The target was a bacterial tRNA (guanine-N(7)-)-methyltransferase.

Target sequence: MTPDVGLVGGRIEERVRHAKVPPLDLPHVLAPFRRESDRAPFLDFVAQRPLHLEIGFGRPHHLCDLAAQHPDARVLGFEIRRRWVRAADRRAAREGLDNLRAVEGDARPYIEQLVAPSSVEAVYILFPDPWWKKRHHKRRVFQPAFIETLGERLVPGGMLIVKTDVEAYADLIVEQFLELEGWELAGTSHADPTIAALPRSHREKKCIELGIPTYSFRFVREAR

Starting minibinder: MLKEILEALEELMDKIKELEKEFQKLFVEQEIKAEKGDEEAKENAKKLKKILDILEESKFVAYRIYFKLLPIYEKEKEEEENG

Backbone model:
Amino acid sequence: MTPDVGLVGGRIEERVRHAKVPPLDLPHVLAPFRRESDRAPFLDFVAQRPLHLEIGFGRPHHLCDLAAQHPDARVLGFEIRRRWVRAADRRAAREGLDNLRAVEGDARPYIEQLVAPSSVEAVYILFPDPWWKKRHHKRRVFQPAFIETLGERLVPGGMLIVKTDVEAYADLIVEQFLELEGWELAGTSHADPTIAALPRSHREKKCIELGIPTYSFRFVREAR
Amino acid sequence: MLKEILEALEELMDKIKELEKEFQKLFVEQEIKAEKGDEEAKENAKKLKKILDILEESKFVAYRIYFKLLPIYEKEKEEEENG
């Protein structure tokens, strides 16, 4: 079940090795494209189930709380901002979260190249940037090709949790999933017990404190 | 008028993102030095952390204003075109 790490993986590894700022070398951080020897720890971590992924975790509140809530699962987070990856590592060390790992970078190449089909129980995408300017729409995380990839990586019955505080973006996200096969919108808002049981991210807590509405969705990958 | 305000908010958020990138680099550099025992870097990292928190809050405020105004602008634009 090892993913094919072909030529695309090699180009990414080259960029990381030549980056002006070297990749992080911390106990709870994985960098599978840094060196060939760094790939096996990533592959071993994602080979165990249950596996939960958080894409763009920001302040690592939800990521770390999720790992503490599910000690029998592996929780892997992706974040481009080094500050937050370092914060996740420090909190994981302080709280003994041996089941948590973080990756500094865009989640897409890691998921596409190194995560096996039907191996992920849940994916969390919380408060992603809406990229409302038309010229920026390509930066949106909910591209059809990426949604298809997530569906392939999720187990049958696996879930994708999405939260946003932008109503127009919430509408666009639901419309995209309605146009795709293989997904069921299984729950919305805190009326859904699965959503209600999730830890709250820093952004969600702030929205609650300020009375700002949020829009939450549980999409489930349908059995084939 | 409302269009110009929305554009100004977009520009503001973009500039805050640019500042965040620069201050994040400085913060991480000082944090690494502090881990190696540099006491001046430890104090610098504390100051930079506060600056980054302020920038994040400022971006969030601008974001909230923007998305409260956007539907009003879109409705007014539609009414003008349909009227």

All structures and effects described here were predicted computationally, and none was verified by measurement.

Trial 1 changed binder Q to L at position 24, Y to M at 63 and R to V at 64. Q24 had touched target R81 and R83, Y63 had hydrogen-bonded to target D165 and R203, and R64 had met target I212. The variant ranked far below the start, which remained the reference, the best design so far. No reliable binding arrangement emerged, possibly reflecting lost polar contacts.

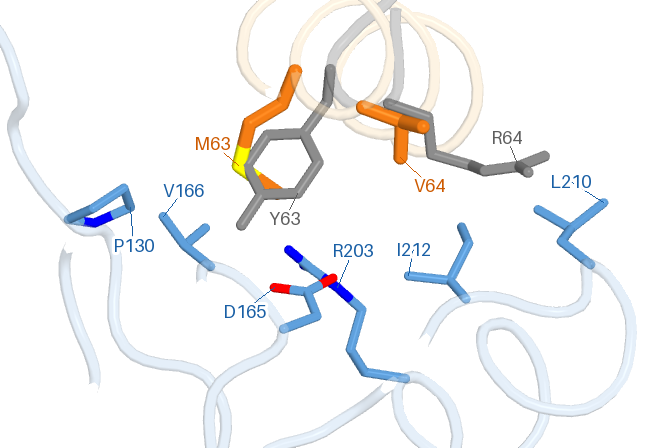
Y to M at 63 and R to V at 64 (old side chains gray, new orange), with target D165, R203 and I212 (blue). Only one of the repeated predictions is pictured each time, with dashes for its possible hydrogen bonds; some don't hold up in repeat predictions, and the text doesn't count them.

Trial 2 changed E to Y at position 10, V to Q at 28 and F to I at 60. E10 had touched target K133; V28, target R82 and R86; and F60, target R203, K206 and I212. The modelled interaction became much weaker, leaving no trustworthy contacts to explain why.

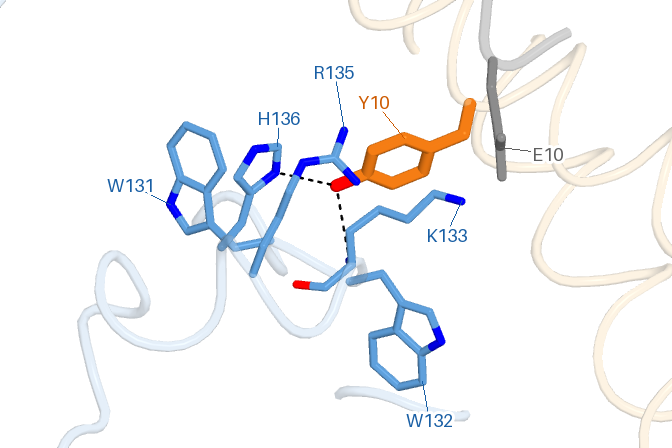
E to Y at 10, with target W132 and K133.

Trial 3 combined E to I at position 10, F to L at 60 and E to K at 56, where glutamate had paired with target R59. It was predicted to be strongly deleterious. Placement was uncertain, but lysine may have repelled that arginine.

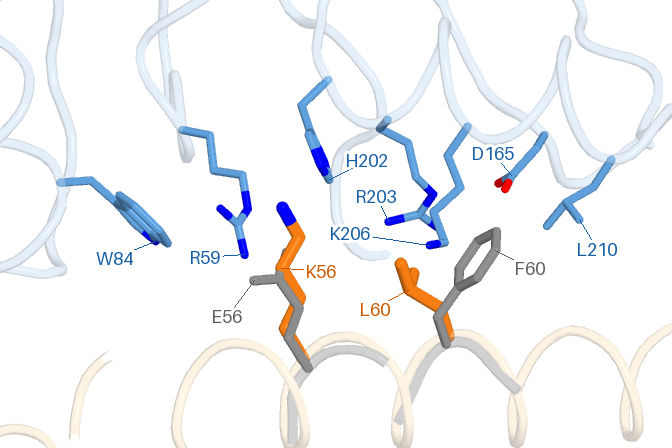
F to L at 60 and E to K at 56, overlaid on the earlier pose with target R59 and R203.

Trial 4 changed E to M at position 10, D to S at 14, F to H at 60 and Y to W at 66. D14 had formed a salt bridge with target K133, and Y66 had rested against target W132. The variant came out far behind and could not be docked reliably, so the cause stayed unclear.

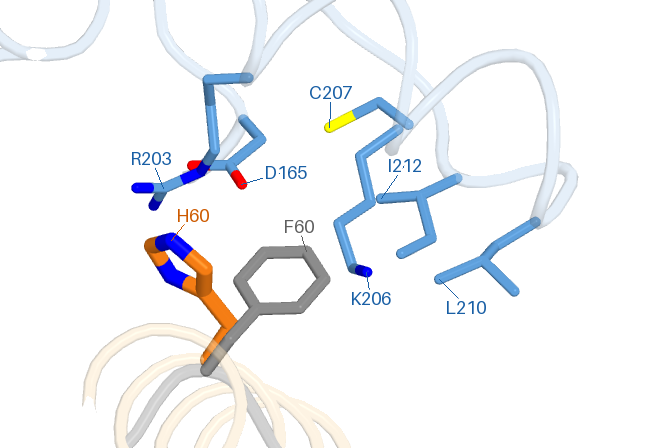
F to H at 60, overlaid on the earlier pose with target R203, K206 and I212.

Trial 5 changed K to L at position 49, E to A at 57 and F to K at 60. K49 had grazed target R83, and E57 had paired with target K206. Predicted binding diminished sharply, with no dependable pose. Removing an acid and adding lysine plausibly clashed with this basic patch.

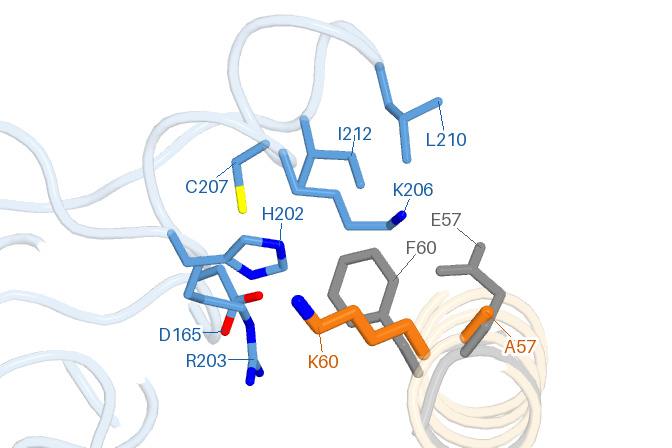
F to K at 60 and E to A at 57, overlaid on the earlier pose with target R203 and K206.

Trial 6 changed Q to D at position 24, beside target R81 and R83, plus F to W at 60 and R to H at 64, both beside target I212. It ranked higher and became the reference. In a shifted pose, D24 formed a salt bridge with target R83, W60 lay against target F127, P130, D165 and R203, and H64 hydrogen-bonded to target D165. Charge pairing, the broader ring and the new hydrogen bond could each have helped.

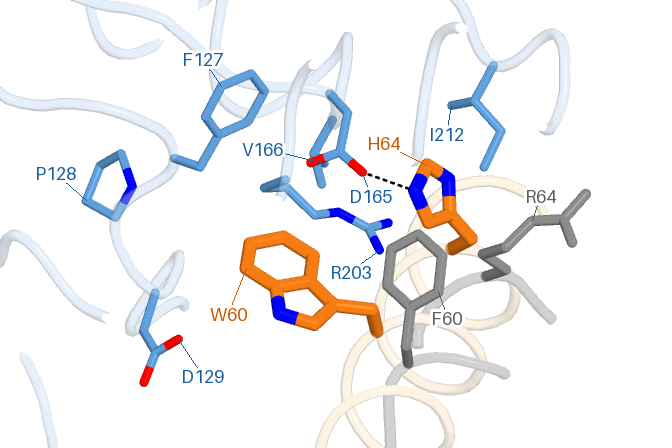
F to W at 60 and R to H at 64, with target F127, D165 and R203.

Trial 7 changed E to Q at position 11, V to A at 28 and Y to E at 66. E11 had lacked a stable partner, V28 had touched target R82, R83 and R86, and Y66 had met target W132. The result ranked much lower. The binder moved, bringing A28 to target V21, while E66 stayed by target W132. Losing nonpolar bulk may have loosened both helices' fit.

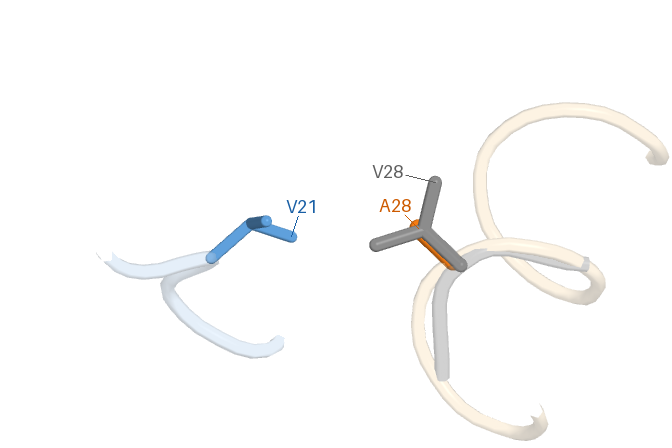
V to A at 28 near target V21, with the old binder overlaid on the new pose.

Trial 8 changed K to E at positions 3 and 25, M to L at 13 and F to W at 67. Neither lysine had made lasting contact, whereas M13 had touched target W132, and F67 target P130, V166 and A168. The set was predicted to be beneficial and was carried forward. W67 additionally reached target Y169 and L172, E3 brushed target K134, and L13 lost contact. Fuller coverage of a hydrophobic patch was a likely contributor, though no replacement was isolated.

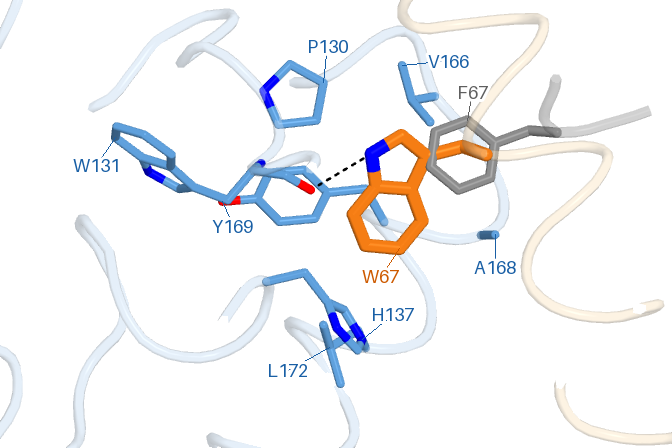
F to W at 67, with target P130, V166, Y169 and L172.

Trial 9 changed E to D at position 31, L to I at 52, E to K at 56 and H to Y at 64. E31 had bridged target R86 and R90, L52 had touched target R83, and H64 had hydrogen-bonded to target D165; E56 was by now unpaired. The variant fell far behind in the prediction. No credible pose resulted, but tyrosine's bulk or the added positive charge might have interfered.

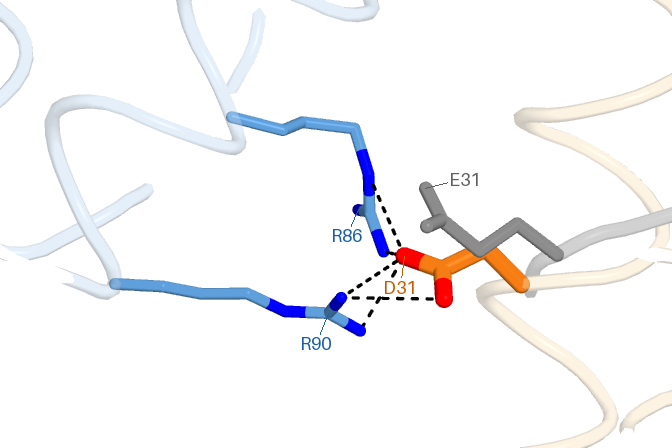
E to D at 31, with target R86 and R90.

Trial 10 changed E to Y at positions 20 and 56, D to Q at 24 and E to D at 35. E20 had grazed target R81, while D24 and E35 had paired with target R83 and R86, respectively. The modelled interaction weakened greatly and its geometry became uncertain, perhaps because fewer acids faced these arginines.

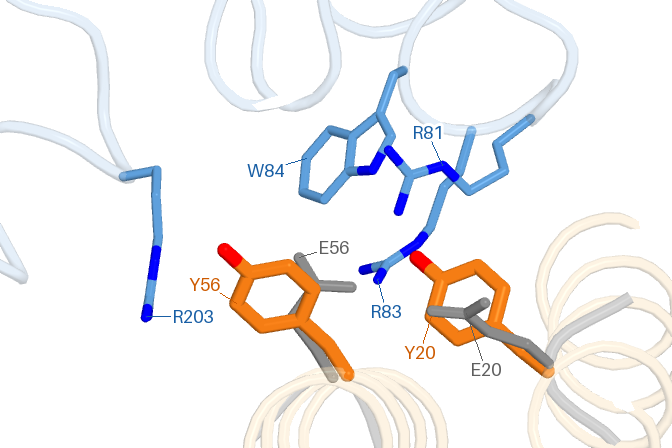
E to Y at 20 and 56, overlaid on the earlier pose with target R81, R83 and R203.

Trial 11 changed E to M at positions 10 and 20, and L to E at the unengaged position 13. E10 had touched target K133 and hydrogen-bonded to the backbone of target K134. This variant ranked lower. The pose shifted, M20 only skimmed target R81, and neither M10 nor E13 held a contact. The lost backbone bond may have mattered.

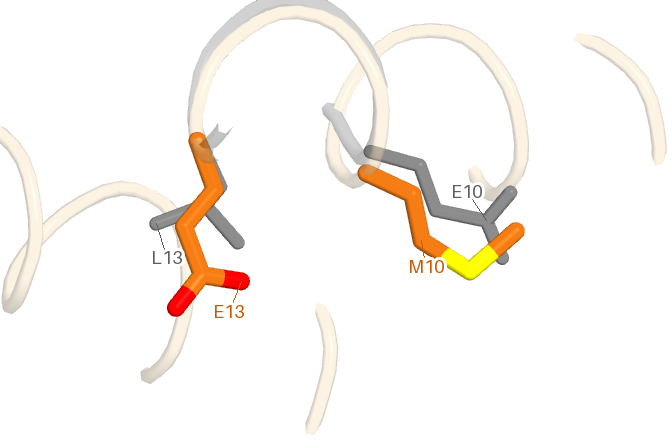
E to M at 10 and L to E at 13, with the old binder overlaid on the new pose.

Trial 12 changed L to I at position 13, F to L at 27, Y to Q at 73 and E to F at 74. Only F27 and Y73 had held contacts, with target R83 and K134, respectively. The set was predicted to be neutral and was not kept. L27 retained its partner and Q73 did not, while I13 reached target W131 and F74 target W132, so gains possibly offset losses.

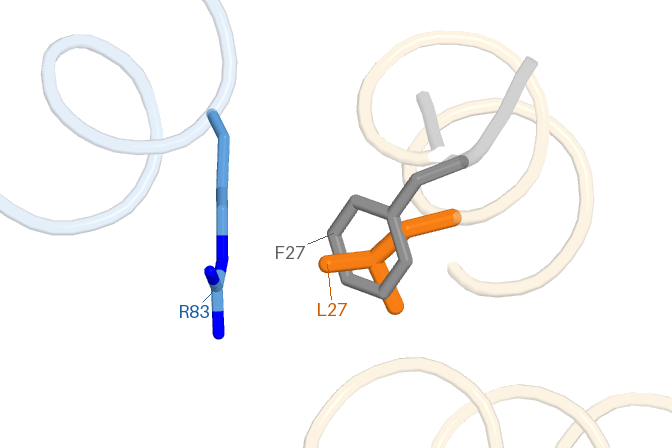
F to L at 27, with target R83.

Trial 13 changed L to E at position 13 and E to L at 18, both out of contact, and D to Y at 24, which had paired with target R83. Predicted binding dropped steeply. No pose was convincing, but a bulky neutral ring probably substituted poorly for the acid.

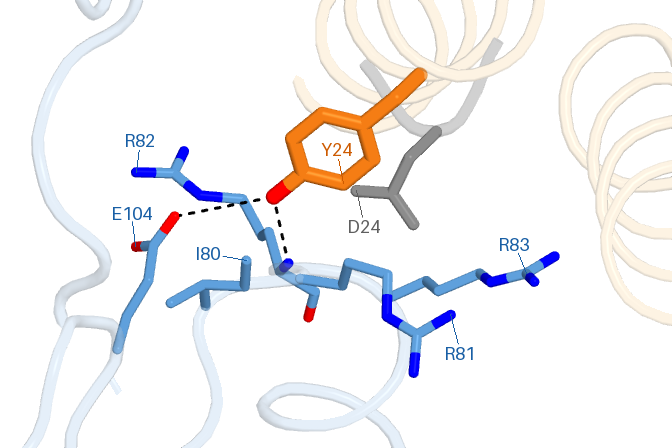
D to Y at 24, with target R81, R82 and R83.

Trial 14 changed L to I at position 13, E to D at 31 and Y to F at 63, where tyrosine had hydrogen-bonded to target D129. It ranked about level, and the reference stood. D31 preserved the bridges to target R86 and R90, while I13 and F63 both touched target W132. The tyrosine hydroxyl appeared dispensable.

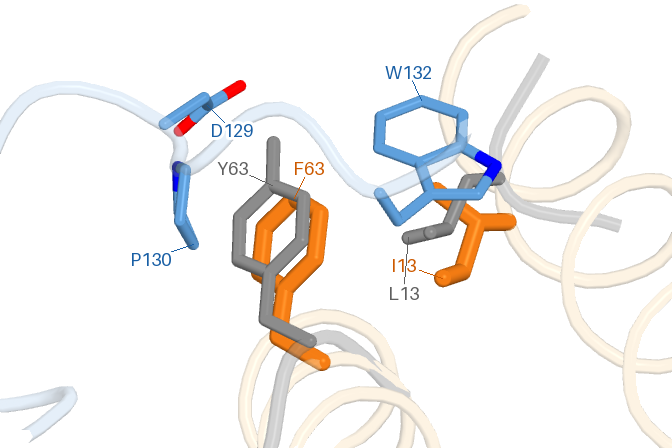
Y to F at 63 and L to I at 13, with target D129, P130 and W132.

Trial 15 repeated Y to F at position 63, adding D to E at 24, the partner of target R83, and I to E at 32, which had grazed target R86. It came out behind, although E24 paired with target R81 and E32 with target R86. Since F63 had been tolerated before, the longer acid at 24 or the new one at 32 seemed the likelier cause.

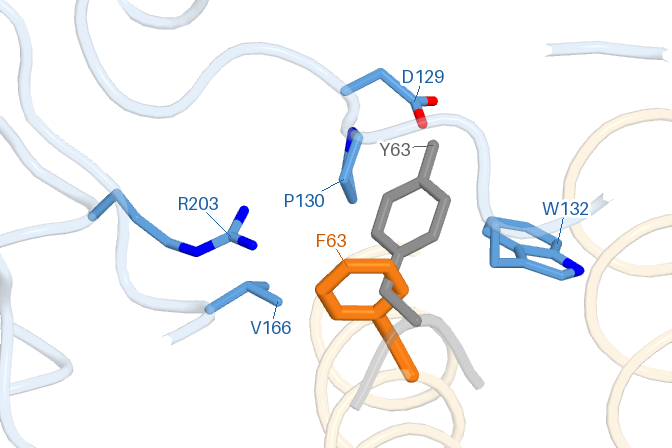
Y to F at 63, with target P130, W132 and V166.

Trial 16 changed E to D at the noncontacting position 18, D to A at 24 and E to Q at 35. D24 and E35 had formed salt bridges with target R83 and R86, respectively. The prediction was strongly deleterious. A24 lost contact and Q35 merely brushed target R86, again suggesting that these arginines favored acids.

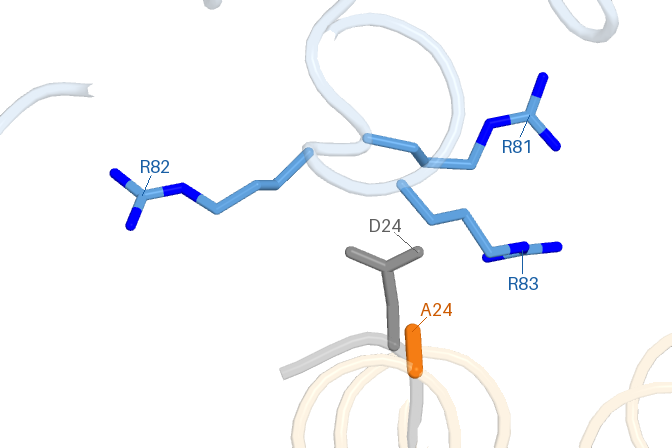
D to A at 24, with target R81, R82 and R83.

Trial 17 changed K to A at position 49, Y to I at 63 and Y to W at 73. K49 had lacked a lasting partner, Y63 had touched target D129 and P130, and Y73 target K134. The combination was predicted to boost binding and became the reference. A49 grazed target R83, I63 sat against target P130 and W132, and W73 against target K134, while D24 switched its salt bridge to target R81. Better nonpolar packing or less positive charge near the arginines could explain the gain.

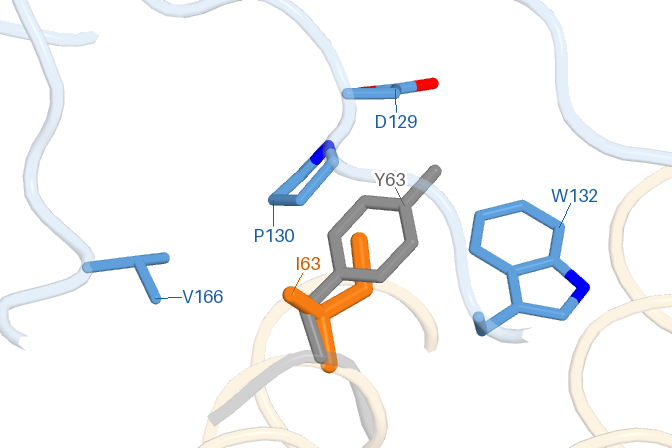
Y to I at 63, with target D129, P130 and W132.

This last design was the best overall, ranking far above the start with a confidently predicted interface: MLEEILEALEELLDKIKELEKEFDELFVEQEIKAEKGDEEAKENAKKLAKILDILEESKWVAIHIYWKLLPIWEKEKEEEENG

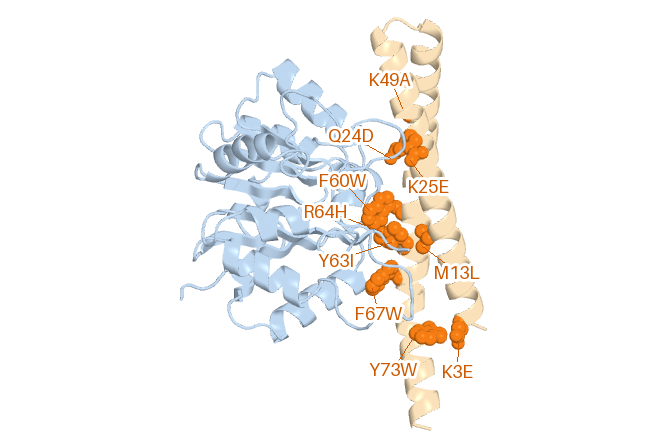
The final complex, with the target pale blue, the binder pale orange and side chains differing from the start as orange spheres.

Overall, the predictions favored acids facing the target's basic residues: binder positions 20 and 24 at R81, 31 and 35 at R86, 53 and 56 at R59, 57 at K206, and 7, 10 and 14 around K133 and K134. On the binder's second helix, they favored tryptophan at 60 and 67 around target P130, a nonpolar residue at 63, histidine at 64 for target D165, and aromatic rings at 66 and 73 for target W132 and K134. Because replacements came in groups, these individual preferences remained inferences. The predictions disfavored combinations that replaced binder D24, put lysine at 56, placed I, L, H or K at 60, or gave up E10, V28 or Y66.